# Editing a minibinder against Stabilin-1

The target is a laminin EGF-like domain of mouse Stabilin-1.

Target sequence: INCHACPGGPRSPCSDHGVCLDGIRGSGQCNCHPGFAGTACELCAPGAFGPQCQACRCTQHGRCDE

Starting binder sequence: SRRRRLIEEAAERWAAWFANVFELEHGRPLSPEEVRTFREELAANSGDEEALRRIYLGPSGSERDARIFARPFHEYVAALLS

In silico complex, binder last:
């Protein structure tokens, strides 16, 4: 979307949950850390929760209250 | 042990992520031996952020890079084990 800026903005590219390759070859796409998703890594990947988007260790459809 | 298994799985995921990013950023792949060594070092040092910074960034890594590479793995493992 942005011509020269990474998703999430220049101060916290990829919402600080990934790395943005904004060089000659890149189109400014984010490479999200494990557990994160979304164009700016602003969402948790499916099955991940909390501020660190940890994978739930409970059973499927289950609780994640360690 | 379950704790060790969780740490090793985390190290595998984060090492794979890093290897992909490294190749995209630097235009060359890490060798298989470099990836294996890196994964093992992540697992062995998962509770030591200073060690992780040296592993990811070397002696002169910036705080910005530590926020992207070393600290997130450290925090990920800490949350996983809490």

Every structure and binding effect described here is predicted by computation rather than measured.

## Contacts along binder helices 1 and 4

Q: Give a verdict on Y76L: tighter, looser, or the same predicted binding?

A: Looser. In helix 4, binder Y76 rests against target Q54 and hydrogen-bonds to it through the backbone. With leucine, no reliable bound arrangement emerges, suggesting that the aromatic side chain helps seat this helix. The starting design remains the incumbent, the best design so far.

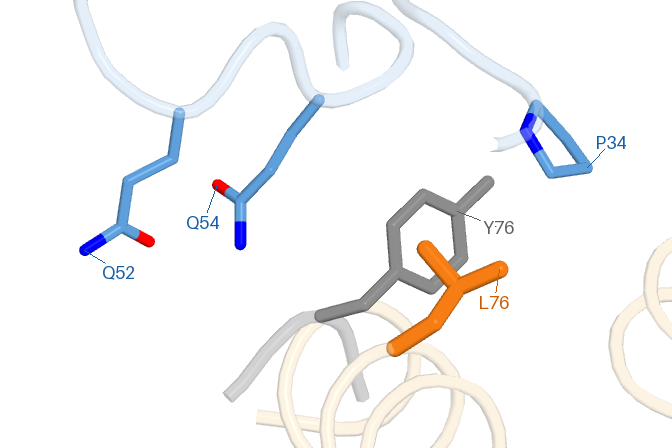
Y76L near target P34, Q52 and Q54, with the old side chain in gray, the new in orange and target residues in blue. Only one of the repeated predictions is pictured each time, with dashes for its possible hydrogen bonds; some don't hold up in repeat predictions, and the text doesn't count them.

Q: If E25Q were the only difference from the incumbent, would binding remain the same?

A: Yes, it is predicted to stay about the same, so the edit is not kept. Either side chain reaches from helix 1 to target L21, a nonpolar contact that should need no charge.

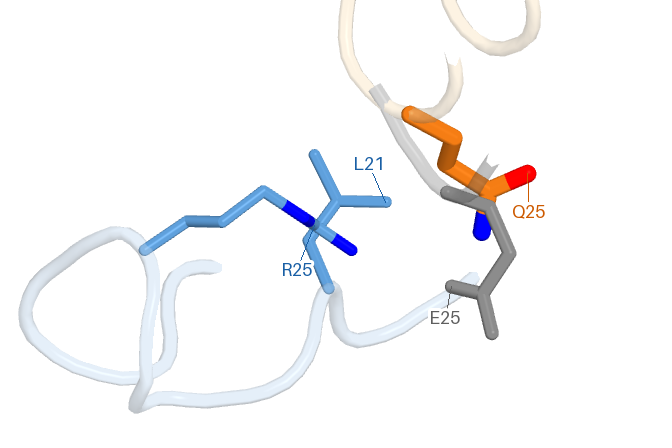
E25Q beside target L21 and R25.

Q: Does the R13V variant lose or gain affinity?

A: Neither, by prediction, and the incumbent stays. Valine lies against target P34 as arginine does, so this helix 1 contact may depend on hydrocarbon surface more than on positive charge.

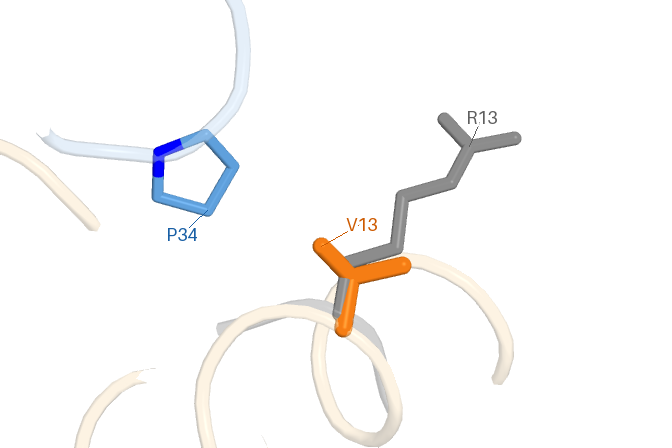
R13V beside target P34.

Q: Does E25Q+G58E+E75L leave binding unchanged?

A: No, predicted binding falls sharply, and the binder has no dependable placement. In the incumbent, binder E25 touches target L21, binder E75 grazes target Q52 and Q54, and binder G58 in helix 3 has no lasting contact. E25Q is tolerated alone, which points toward the other edits or the combination.

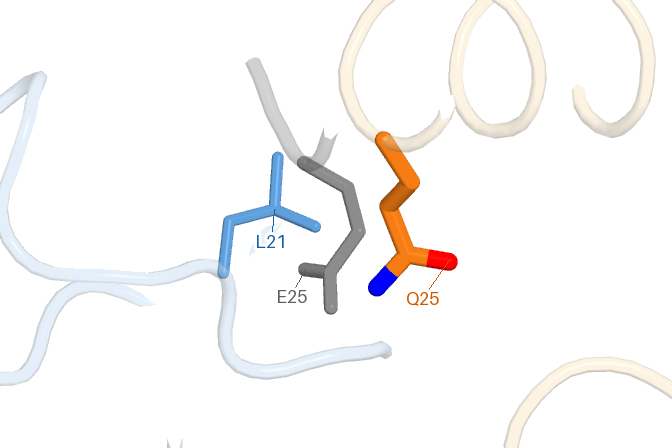
The E25Q edit of this trial, with target L21.

## Around target D16, V19 and H33

Q: What is the verdict on P72N: tighter, looser, or the same?

A: Tighter in the prediction, and this variant becomes the incumbent. The helix 4 proline simply leans on target H33. Asparagine keeps that contact and adds hydrogen bonds to H33 and the backbone of target D16. Binder R64 also gains a salt bridge to D16, although binder I68 loses its contacts with target V19 and H33. A small polar side chain seems to suit this polar patch.

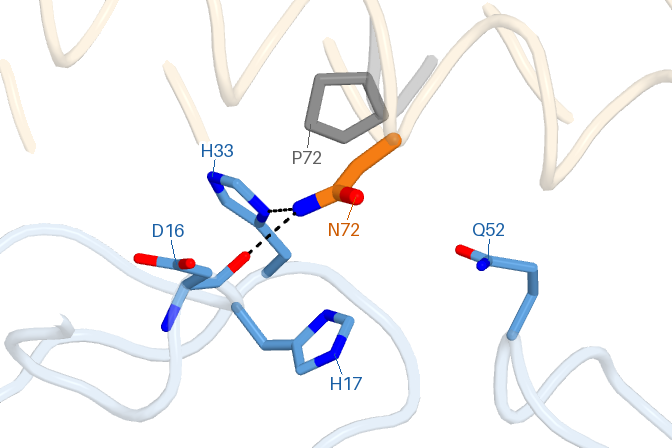
P72N among target D16, H17, H33 and Q52.

Q: With D65M as the only difference, would binding remain the same?

A: No, it is predicted to decrease, so the binder keeps D65 in helix 4. Both side chains touch target V19, but binder E25 loses target L21 and binder R64 loses target P13. Despite the nonpolar neighbor, an acidic residue may be preferable here.

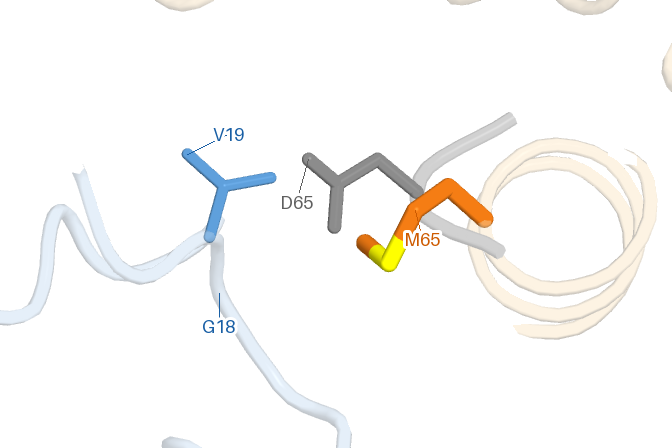
D65M beside target G18 and V19.

Q: Does R13L+W14V+E25A lose or gain affinity relative to the incumbent?

A: It loses a great deal of predicted affinity, and no convincing complex forms. These helix 1 edits disturb three contacts: binder R13 with target P34, binder W14 with target H33 and P34, and binder E25 with target L21. Removing the broad tryptophan ring is a plausible cause, but the trial does not isolate it.

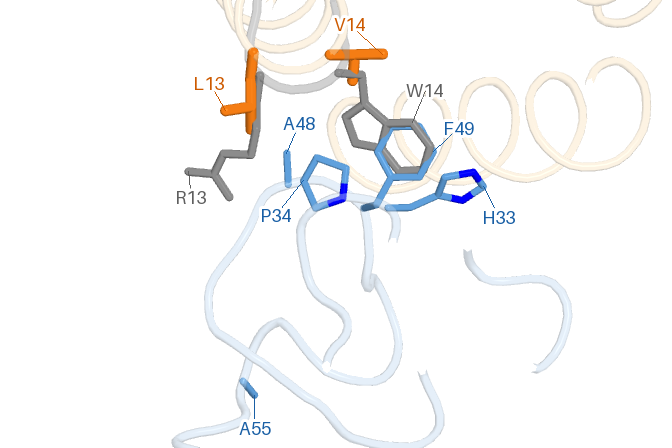
R13L+W14V near target H33, P34 and F49.

Q: Does N72A leave binding unchanged?

A: No, computed binding goes down, and N72 stays. Alanine only brushes target H33, and its methyl group cannot form asparagine's hydrogen bonds to target D16 and H33. The salt bridge from binder R64 to D16 also disappears. This fits a preference for a polar group at position 72.

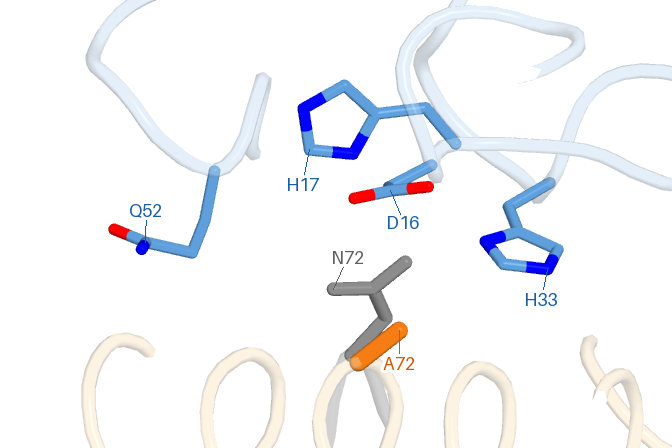
N72A with target D16, H17 and H33.

Q: Give a verdict on E25Q+N72S+E75L: tighter, looser, or the same?

A: Tighter, as modelled, and all three edits pass into the new incumbent. Binder L75 still lies against target Q52, without the hydrogen bond that glutamate makes. Binder S72 only skims target D16, H33 and Q52, and binder Q25 only skims target V19 and L21. These lighter contacts do not explain the gain, and no single edit can take the credit. E25Q+E75L also appears in the earlier combination with G58E, casting suspicion on G58E, though position 72 differs too.

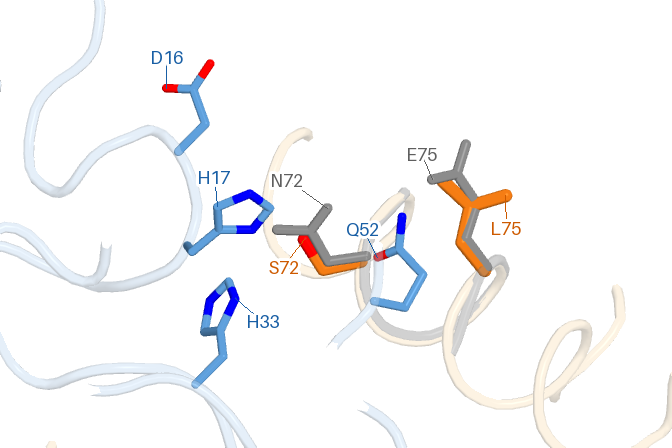
N72S+E75L near target D16, H33 and Q52.

## A binder loop and the middle of helix 4

Q: If S46A were the only change, would binding remain the same?

A: Yes, the prediction is about level, and the incumbent stands. Neither serine nor alanine at this loop position touches the target consistently. New contacts between the start of binder helix 1 and target R57 bring no clear benefit.

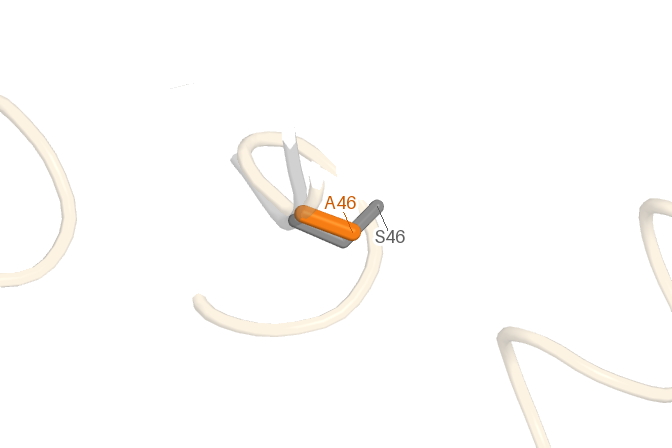
S46A, with no target residue close enough to draw.

Q: Does the D65L variant lose or gain affinity?

A: It loses predicted affinity and is set aside. Binder D65 barely reaches target V19 in this incumbent, and leucine does no more. Binder W17 and R64 lose hydrogen bonds to the backbones of target N31 and R11, respectively. As with methionine, replacing the acid with a hydrophobic group may unsettle other contacts.

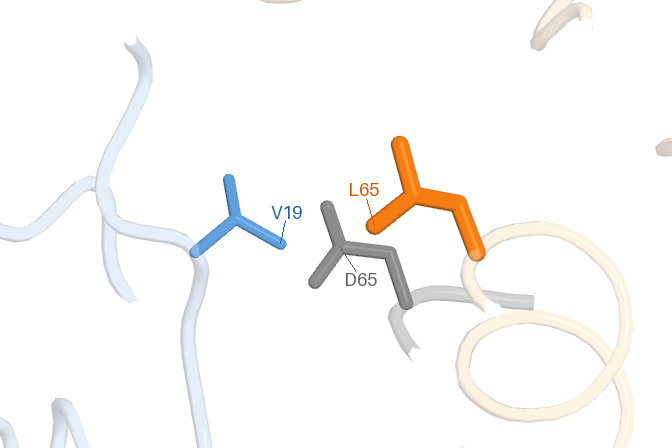
D65L beside target V19.

Q: Does A70G leave binding unchanged?

A: No, predicted binding goes up, and G70 joins the incumbent. Neither residue at this helix 4 position makes a steady contact with the target, so contacts offer no explanation. Glycine usually destabilizes a helix, but its flexibility might let this one settle more comfortably.

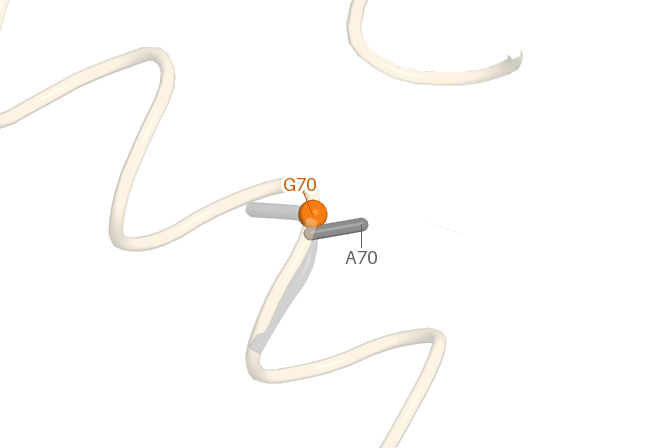
A70G, with no target residue within drawing distance.

## The target surface from N31 to P34

Q: What is the verdict on W17N: tighter, looser, or the same?

A: Far looser, by prediction, so W17 stays. This helix 1 tryptophan spans target V19, C32, H33 and P34 and hydrogen-bonds to the backbones of target N31 and C32. With asparagine, the binder cannot be placed reliably. An amide can form hydrogen bonds, but it probably cannot replace the ring's wide packing surface.

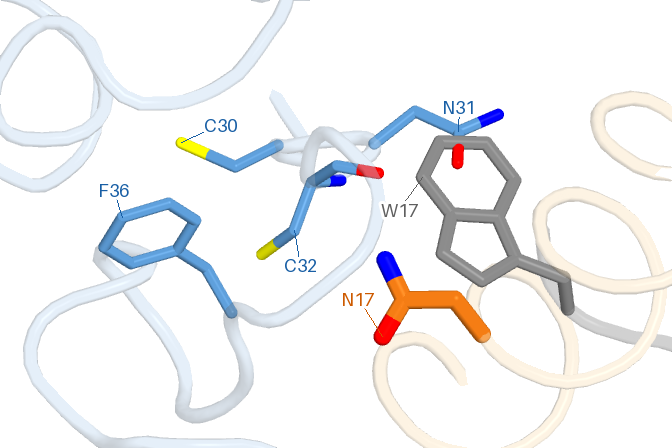
W17N near target C30, N31, C32 and F36, with the old binder laid onto the new pose.

Q: With R13P as the only difference, would binding remain the same?

A: No, it is expected to decrease, and the edit is dropped. Proline still touches target P34, while binder L75 loses target Q52 as other contacts shift. Because valine is tolerated here, the likelier problem is proline's backbone, which lacks the NH needed for regular helical hydrogen bonding.

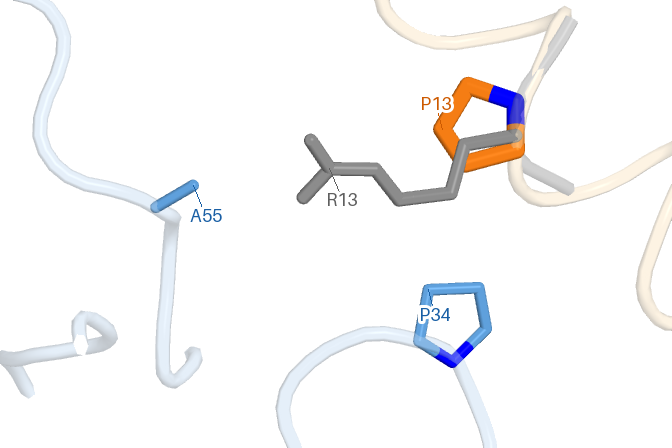
R13P beside target P34 and A55.

Q: Does the S72N variant lose or gain affinity?

A: Neither to any clear degree in the prediction, so S72 remains. Asparagine restores hydrogen bonds to target H33 and the backbone of target D16, residues that serine hardly reaches, while binder W17 loses its bond to target N31. Either polar residue appears acceptable, so N72S alone is unlikely to account for the earlier three-edit gain.

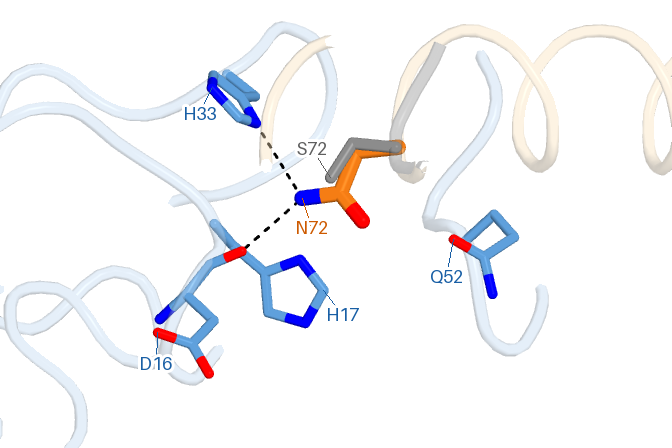
S72N among target D16, H17, H33 and Q52.

## Target V19 and the wider interface

Q: Does D65E leave binding unchanged?

A: Yes, modelled binding is essentially unchanged, and the incumbent keeps D65. Both acids rest against target V19. Glutamate is tolerated where methionine and leucine are not, which suggests that charge or polarity matters more than length, although neither acid shows a salt bridge to the target.

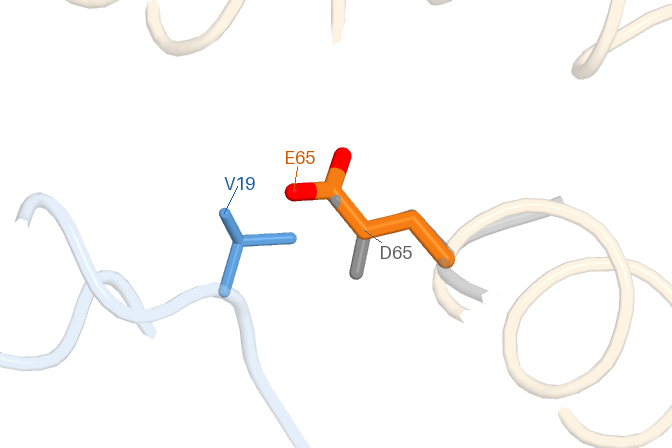
D65E beside target V19.

Q: Give a verdict on W14I+Y56V+L80M: tighter, looser, or the same?

A: Much looser in the prediction, with no trustworthy bound arrangement, and the incumbent holds. Binder W14 covers target H33 and P34. By contrast, binder Y56 in helix 3 only grazes target V19, and binder L80 in helix 4 only grazes target Q54 and A55. Losing W14 is the natural suspect, but the other edits could disturb the binder's own fold.

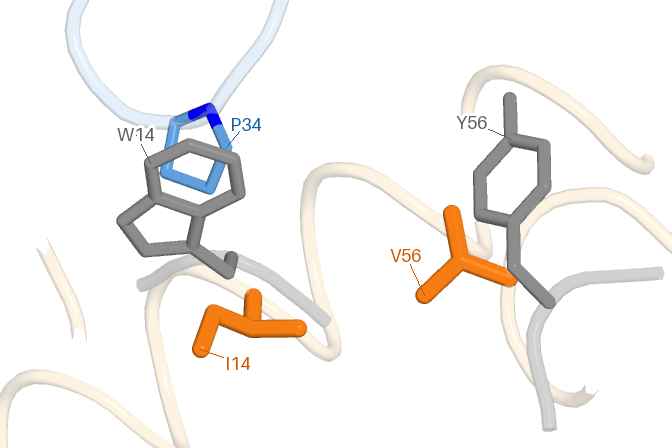
W14I+Y56V with target P34, the old binder laid onto the new pose.

## The whole interface

The best design carries E25Q+A70G+P72S+E75L. It is predicted to bind far better than the start, with moderate confidence in its modelled interface.

Final binder sequence: SRRRRLIEEAAERWAAWFANVFELQHGRPLSPEEVRTFREELAANSGDEEALRRIYLGPSGSERDARIFGRSFHLYVAALLS

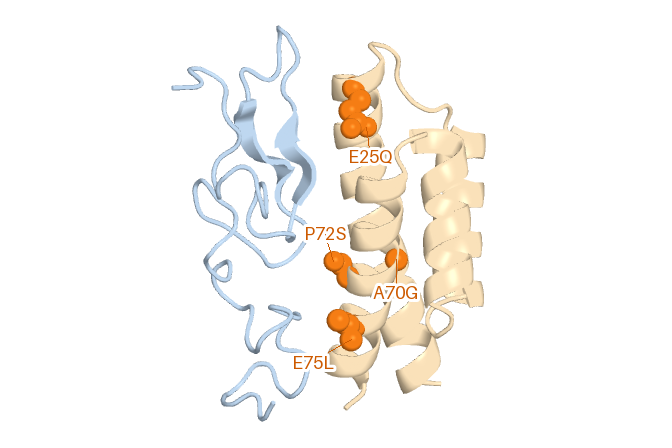
The final complex, with the target pale blue, the binder pale orange and side chains that differ from the start as orange spheres.

The predictions favor large aromatic side chains at the main contacts. Binder W17, over target V19 and N31 to P34, has the clearest support, followed by binder Y76 on target Q54. Binder W14 on target H33 and P34 also looks important, though it is only replaced alongside other edits.

On helix 4, they favor an acid at binder position 65 and a small polar residue, serine or asparagine, at 72 near target D16 and H33. Glycine is preferred to alanine at 70, while binder Q25 and L75 show a benefit only as part of a combination. Binder position 13 accepts arginine or valine against target P34.

The predictions argue against shrinking the aromatic anchors, placing hydrophobic residues at binder position 65, using alanine at 72, or having proline at 13 or 72.